The target is a cupin type-2 domain-containing protein.

Target sequence: MGIEHSHHLENPNATTPPPKLELISSVPMPPVPDNAEAMTILVTLPPGSAGNPPHRHTGPAFGYMIKGEMIFELEGEPQRVVKAGESFWEPGGDVIHYQDANNLPGAETAFVVTMFGVAGQPMLIPVSAEELEERRDRRAPRP

Starting nanobody, numbered sequentially along the chain: EVQLVESGGGLVQAGGSLRLSCVASGITLSDRILAWYRQPPGNERDWVATIMGTRPNSADSVKGRFTVSRDNAKNTLYLQMNSLEPEDTATYYCWDLNSVIWGQGTLVTVSS

Computed backbone of the complex, before any changes:
């Protein structure tokens, strides 16, 4: 009879599985300022929503998709679809975030975003119509 | 379920003042990123002012003249408009960034 089988029994706590850890994202980011604040918001996009108007973040922002699908577009980059379980990020600063539209005509899309910035200062700044017109040539061609 | 209702628009002389209100129902405004946008006749909607927590910010074209504020007890967002100019003529909308919802708008006409 195998004595090896009795060694399997020395860990009676093995009935509780360990937590599962999965790396979703790791990015090189701009430095965090000395007097920094982090702010987390929840965004819920109604079915078929065009999303929020164009804006910029004053510092880096990191998002995670809770459900649905978002059309994500930064100035100078082609738009892409980000799906539930995926993350996204933006460096902030001068870069315009053009779209966070809901890619689902019949369902909600939701995500959280953690923004970093200087404490007490704005972290998200919408872009005026005048600036959007001035910068239109910086936007990547759309499909 | 969620509704934003703007009011306080009207006709005003250049140099005058006006206060817009945006009353929310179905949500509590206290923890939201809220904004005012305006749509001048024949033009696209344009950003006016945003409030994030207790931090207001305004577009350069209205900075120093318009002030956004929030009264959590009344569940109301305000836009105080001073030193009005004819180019401020527009339909003004409030916007909730968190739920991506517009109000119906309130018309402001500034006469010279």

Every verdict on binding here is computed from a predicted structure, so neither structures nor outcomes are measurements.

## Variant 1

Quick sanity check on M52I/N98M: predicted gain, loss, or wash?

Result: A large loss. In the starting binder, Met52 of CDR2 rests against target Met39, Met123 and Leu124, while Asn98 of CDR3 hydrogen-bonds to the target backbone at Leu42 and Thr44. The variant cannot be placed reliably on the target, so its contacts are unknown and neither mutation can be blamed alone. The starting design remains the incumbent.

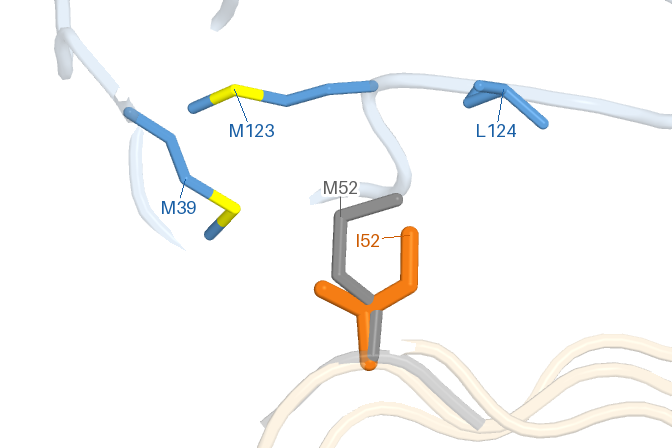
M52I is overlaid on the starting pose, with the old side chain gray, the new one orange, and target Met39, Met123 and Leu124 blue. These views use one predicted model apiece and draw its polar contacts as dashes; the text goes by what most predictions agree on, which may be fewer bonds.

## Variant 2

Does I33F do anything to predicted binding at all?

Result: Yes, it weakens it. Binder Ile33, in CDR1, touches target Ile41. Phenylalanine also reaches target Met39 and Met115, but binder Met52 loses its own contact with Met39. The larger ring may compete for space that is already occupied.

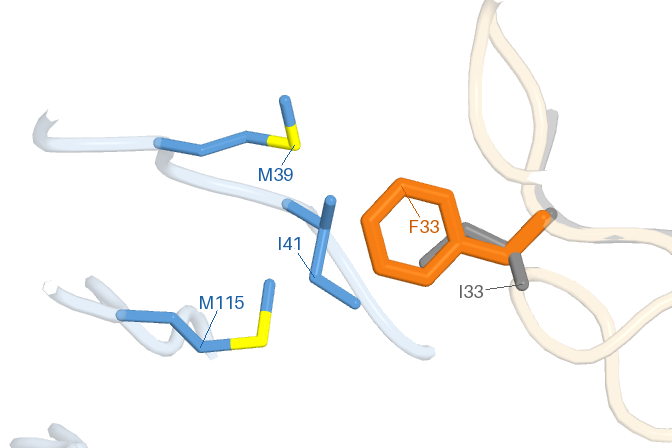
I33F is shown beside target Met39, Ile41 and Met115.

## Variant 3

Does N98Q help or hurt modelled binding?

Result: It helps, and this variant becomes the incumbent. Binder Gln98 keeps both hydrogen bonds to the target backbone and adds packing against target Ile41. Next door, binder Leu97 gains a backbone hydrogen bond to target Asn52. The extra methylene probably improves the fit while preserving the neutral amide.

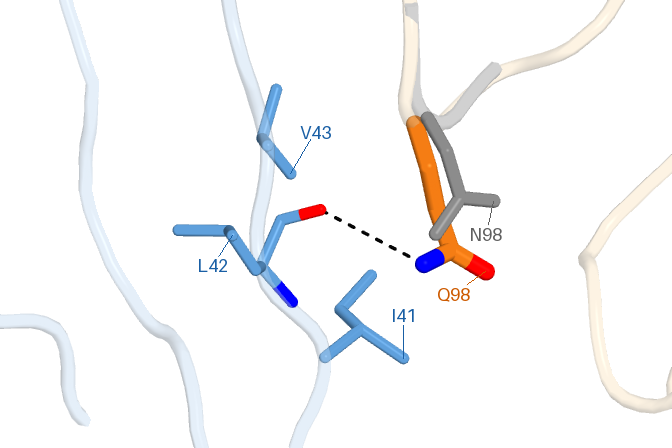
N98Q appears with target Ile41, Leu42 and Val43.

## Variant 4

Pick the word for the Q98K variant's predicted binding: stronger or weaker?

Result: Much weaker, so the binder keeps Gln98. No dependable model of the complex emerges. One possibility is that a positive charge is poorly accommodated where glutamine lies against target Ile41 and bonds to the backbone of Leu42.

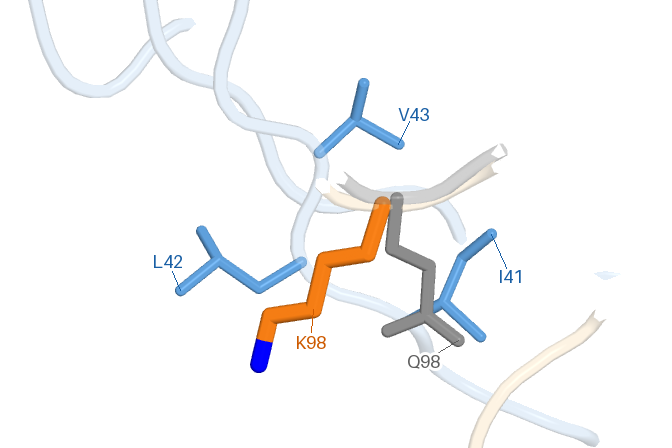
Q98K is overlaid on the incumbent's pose near target Ile41, Leu42 and Val43.

## Variant 5

A quick check on M52E: is it a computed gain, loss, or wash?

Result: A gain, and M52E joins N98Q in the incumbent. Before the mutation, binder Met52 leans on target Met39, Met115 and Met123. Glutamate instead lies against target Pro122 and Met123 and hydrogen-bonds to the backbone of Met123 and Leu124. Carboxylates are good partners for backbone NH groups, which seems to outweigh the loss of a hydrogen bond from binder Arg55 to target Gln121.

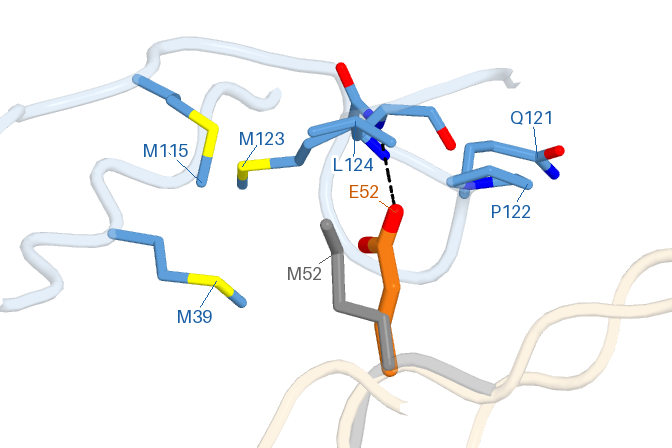
M52E is drawn with target Met39, Met115 and Gln121 through Leu124.

## Variant 6

Does E52L change modelled binding at all?

Result: Yes, it weakens it. Leucine touches target Met39 and Met123, but its side chain cannot form glutamate's hydrogen bonds. Binder Arg55 regains its bond to target Gln121, apparently too little compensation. Glutamate has now outdone two hydrophobic residues here.

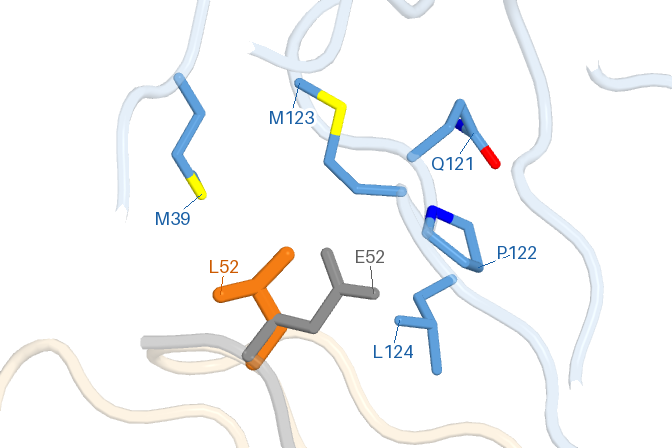
E52L is shown among target Met39 and Gln121 through Leu124.

## Variant 7

Is R55S predicted to help or hurt?

Result: It hurts badly. Binder Arg55, in CDR2, forms a salt bridge with target Glu37 and lies along Gly120 and Gln121. Serine offers only a hydrogen bond to the backbone of target Gly120. Binder Asn57 also leaves target Pro122, and binder Leu97 loses its bond to target Asn52. Losing the charge pair is a likely cause.

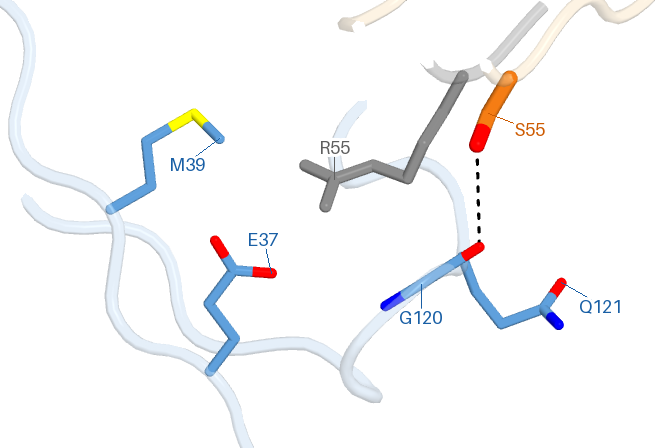
R55S appears beside target Glu37, Met39, Gly120 and Gln121.

## Variant 8

Which word fits the L97M variant's expected binding: stronger or weaker?

Result: Neither; it is about equal, and the binder keeps Leu97. At this CDR3 position, both residues make a backbone hydrogen bond to target Asn52 and nestle against Asn52 and Leu124. Methionine also reaches target His55, with no evident benefit.

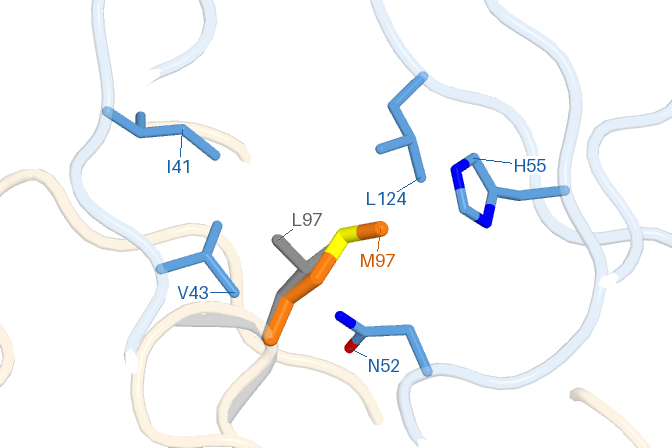
L97M is drawn with target Asn52, His55 and Leu124.

## Variant 9

Quick sanity check on V100M: modelled gain, loss, or wash?

Result: A large loss. Binder Val100, in CDR3, sits against target Leu45, Gly51 and Asn52, and methionine adds Val43. However, binder Asn57 loses contact with target Pro122, and binder Leu97 loses its bond to target Asn52. The longer side chain may push the binder out of position.

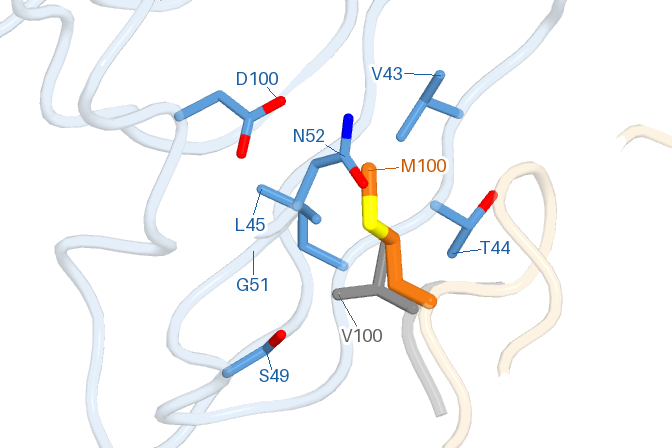
V100M is shown among target Val43, Leu45, Gly51 and Asn52.

## Variant 10

Does L97W do anything to computed binding?

Result: Not really; it is neutral, and the incumbent stands. Tryptophan retains leucine's contacts and extends to target Pro53, His55 and Pro126, while binder Gln98 loses its hydrogen bond to target Leu42. These changes may cancel out.

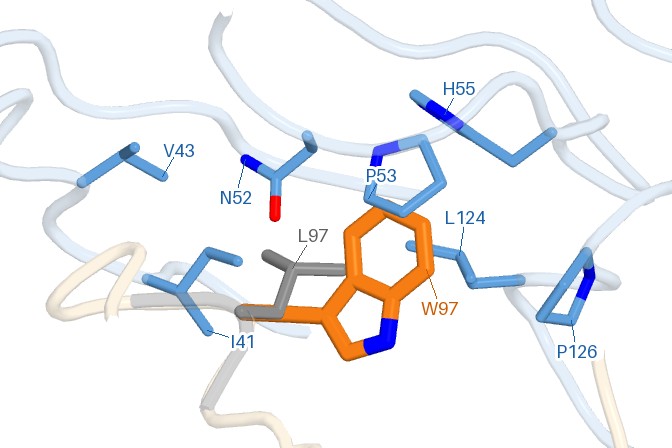
L97W appears with target Asn52, Pro53, His55, Leu124 and Pro126.

## Variant 11

Does R55K/L97M help or hurt predicted binding?

Result: Neither, so the pair is not kept. Binder Lys55 preserves the salt bridge to target Glu37 and the packing along Gly120 and Gln121, adding a hydrogen bond to the latter's backbone. Binder Met97 reproduces leucine's contacts. Set beside R55S, this suggests that position 55 needs a long, positive side chain, though not necessarily arginine.

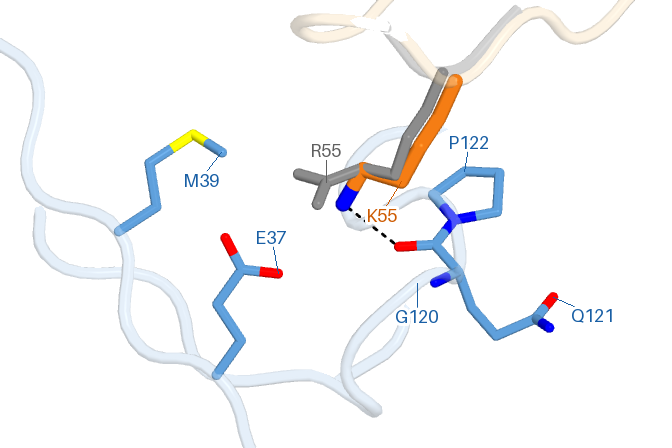
R55K is drawn beside target Glu37, Gly120 and Gln121.

## Variant 12

Pick the word for the I101V variant's modelled binding: stronger or weaker?

Result: Neither; it is about equal, and the incumbent is unchanged. Binder Ile101, in CDR3, only grazes target Pro46, and the shorter valine makes no consistent contact. There is probably little to lose here.

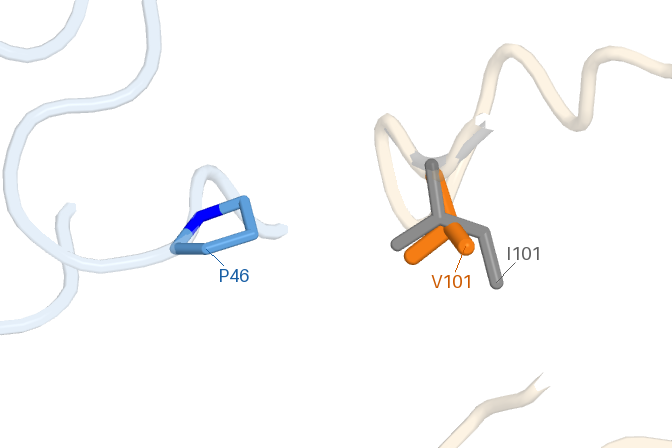
I101V is shown near target Pro46.

## Variant 13

A quick check on L97P: predicted gain, loss, or wash?

Result: A loss. Proline keeps the backbone hydrogen bond to target Asn52 but gives up the packing against Asn52 and Leu124. Leucine, methionine and tryptophan all supply that packing, so its absence is a plausible cause. Proline's rigidity may also strain the loop.

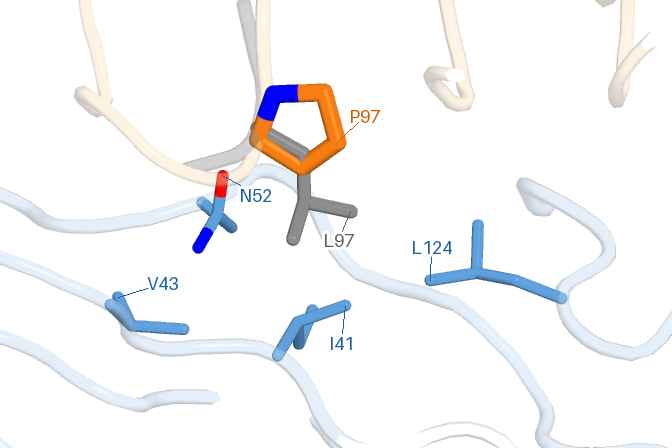
L97P appears with target Ile41, Val43, Asn52 and Leu124.

## Variant 14

Does E52W/R55N affect expected binding at all?

Result: Yes, it weakens it greatly. Binder Trp52 covers target Met39 and Gln121 through Met123 but lacks glutamate's hydrogen bonds. Binder Asn55 bonds to the backbone of target Gly120, and the salt bridge to target Glu37 disappears. Binder Asp46, Asn57 and Leu97 lose contacts too. Removing both charged anchors probably explains the drop, though their shares cannot be separated.

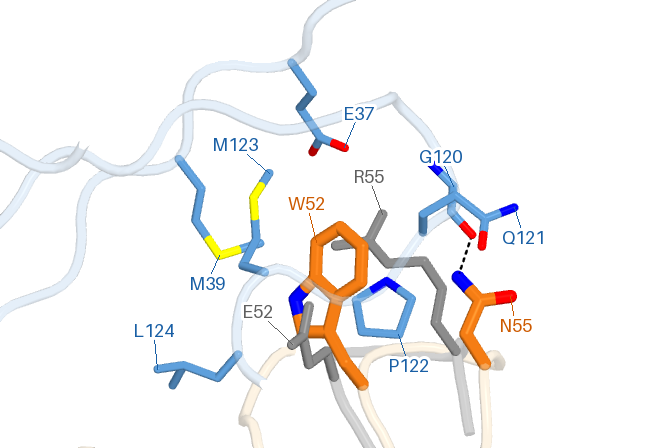
E52W/R55N is drawn with target Glu37, Met39 and Gly120 through Leu124.

## Variant 15

Is E52D/L97F expected to help or hurt?

Result: Neither, and the incumbent stays. The binder's shorter Asp52 still bonds to the backbone of target Met123, though not Leu124, and binder Phe97 keeps leucine's contacts. Elsewhere, binder Ile33, Thr50 and Arg55 gain contacts with target Leu124, Pro126 and Gln121 respectively, while binder Asn57 leaves target Pro122. Aspartate seems an adequate substitute, at least in this pairing.

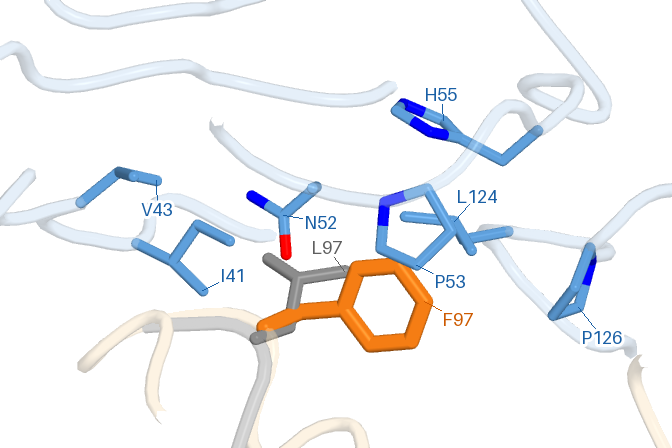
L97F is shown among target Asn52, Pro53, His55, Leu124 and Pro126.

## Variant 16

Which describes the L97M/S99G variant's computed binding: stronger or weaker?

Result: Neither; it is about equal and is not carried forward. Binder Met97 again matches leucine's contacts. At CDR3 position 99, serine and glycine alike merely brush target Thr44 and Pro46. Binder Gln98 loses its bond to target Leu42 at no apparent cost.

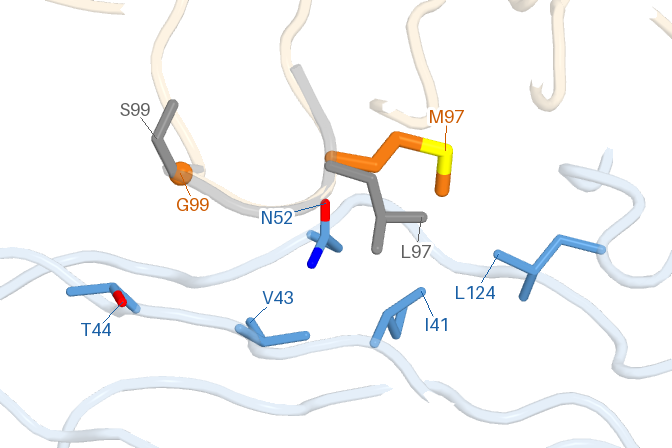
L97M/S99G appears beside target Thr44, Asn52 and Leu124.

## Variant 17

Quick sanity check on W95H/V100A: predicted gain, loss, or wash?

Result: A gain, and both CDR3 mutations enter the incumbent. Like tryptophan, binder His95 hydrogen-bonds to target Asn52 and touches Pro53, but it no longer packs against Asn52. Binder Ala100 stays on target Gly51 and releases Leu45 and Asn52, while binder Ile101 now settles against target Pro46. Smaller side chains may let the loop seat better, consistent with V100M, but neither mutation is tested alone.

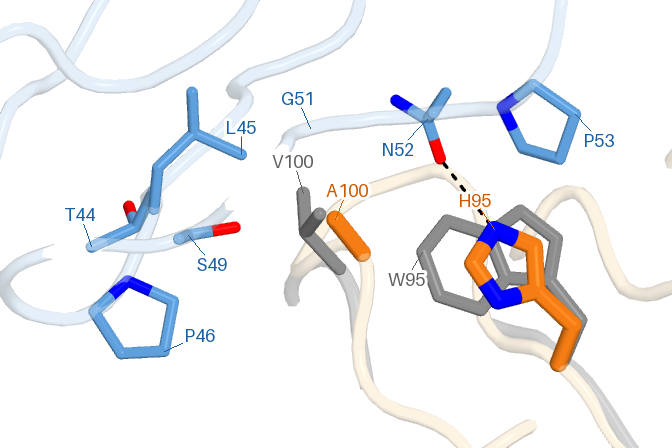
W95H/V100A is drawn with target Leu45, Pro46, Gly51, Asn52 and Pro53.

## Variant 18

Does I33P/T50V do anything to modelled binding?

Result: Yes, it weakens it. Binder Pro33 nearly loses isoleucine's contact with target Ile41. In CDR2, binder Val50 rests on target Pro126, which threonine only skims, and binder Gln98 gains packing against target Leu42. Proline may cost more than these additions return, but the two mutations' effects are not isolated.

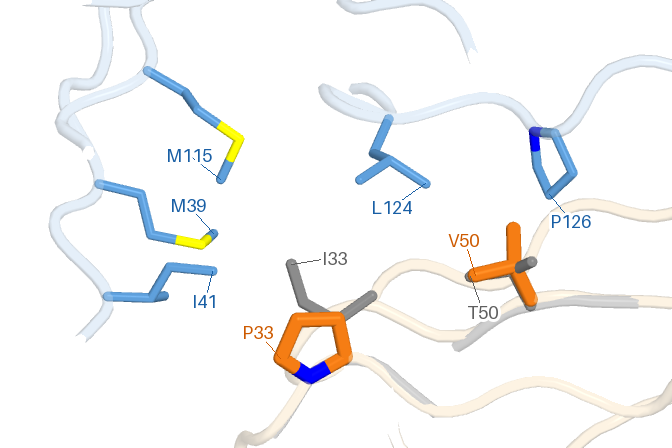
I33P/T50V is shown with target Met39, Ile41, Leu124 and Pro126.

## The final design

The best design carries M52E/W95H/N98Q/V100A. Its interface is confidently modelled, and its predicted binding is far better than that of the starting nanobody.

Final sequence: EVQLVESGGGLVQAGGSLRLSCVASGITLSDRILAWYRQPPGNERDWVATIEGTRPNSADSVKGRFTVSRDNAKNTLYLQMNSLEPEDTATYYCHDLQSAIWGQGTLVTVSS

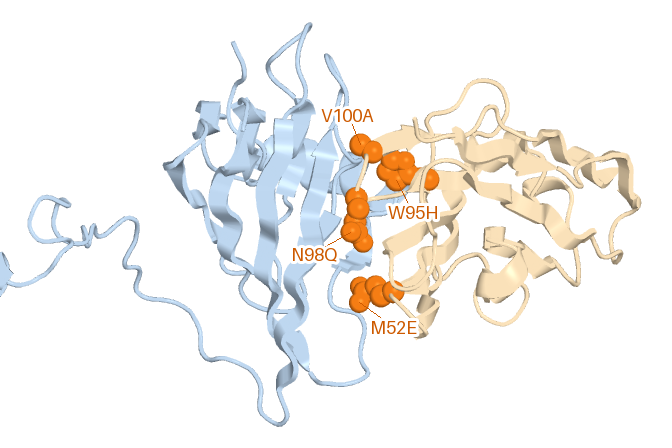
The whole complex shows the target in pale blue and the binder in pale orange, with the mutated side chains as orange spheres.

## What this target wants

In the binder's CDR2, the predictions favor two charged anchors: a carboxylate at 52, with glutamate reaching the backbone of target Met123 and Leu124, and arginine or lysine at 55 to pair with target Glu37.

In CDR3, they favor glutamine at 98, against target Ile41 and Leu42, and a hydrophobic residue at 97 that reaches target Asn52 and Leu124, for which leucine is enough. Histidine at 95 and alanine at 100 are favored as a pair, while the trims tried at 99 and 101 matter little.

Binder Ile33 is worth keeping against target Ile41. The framework also contributes in the models, although it is never varied: binder Tyr37 and Trp102 meet target Pro53, binder Trp47 meets target Ile125 and Pro126, and binder Asp46 meets target Ala129.

The predictions argue against hydrophobic residues at binder position 52, short neutral ones at 55, lysine at 98, methionine at 100, phenylalanine at 33, and proline at 97 and possibly 33. Overall, they favor well-matched polar groups over added bulk.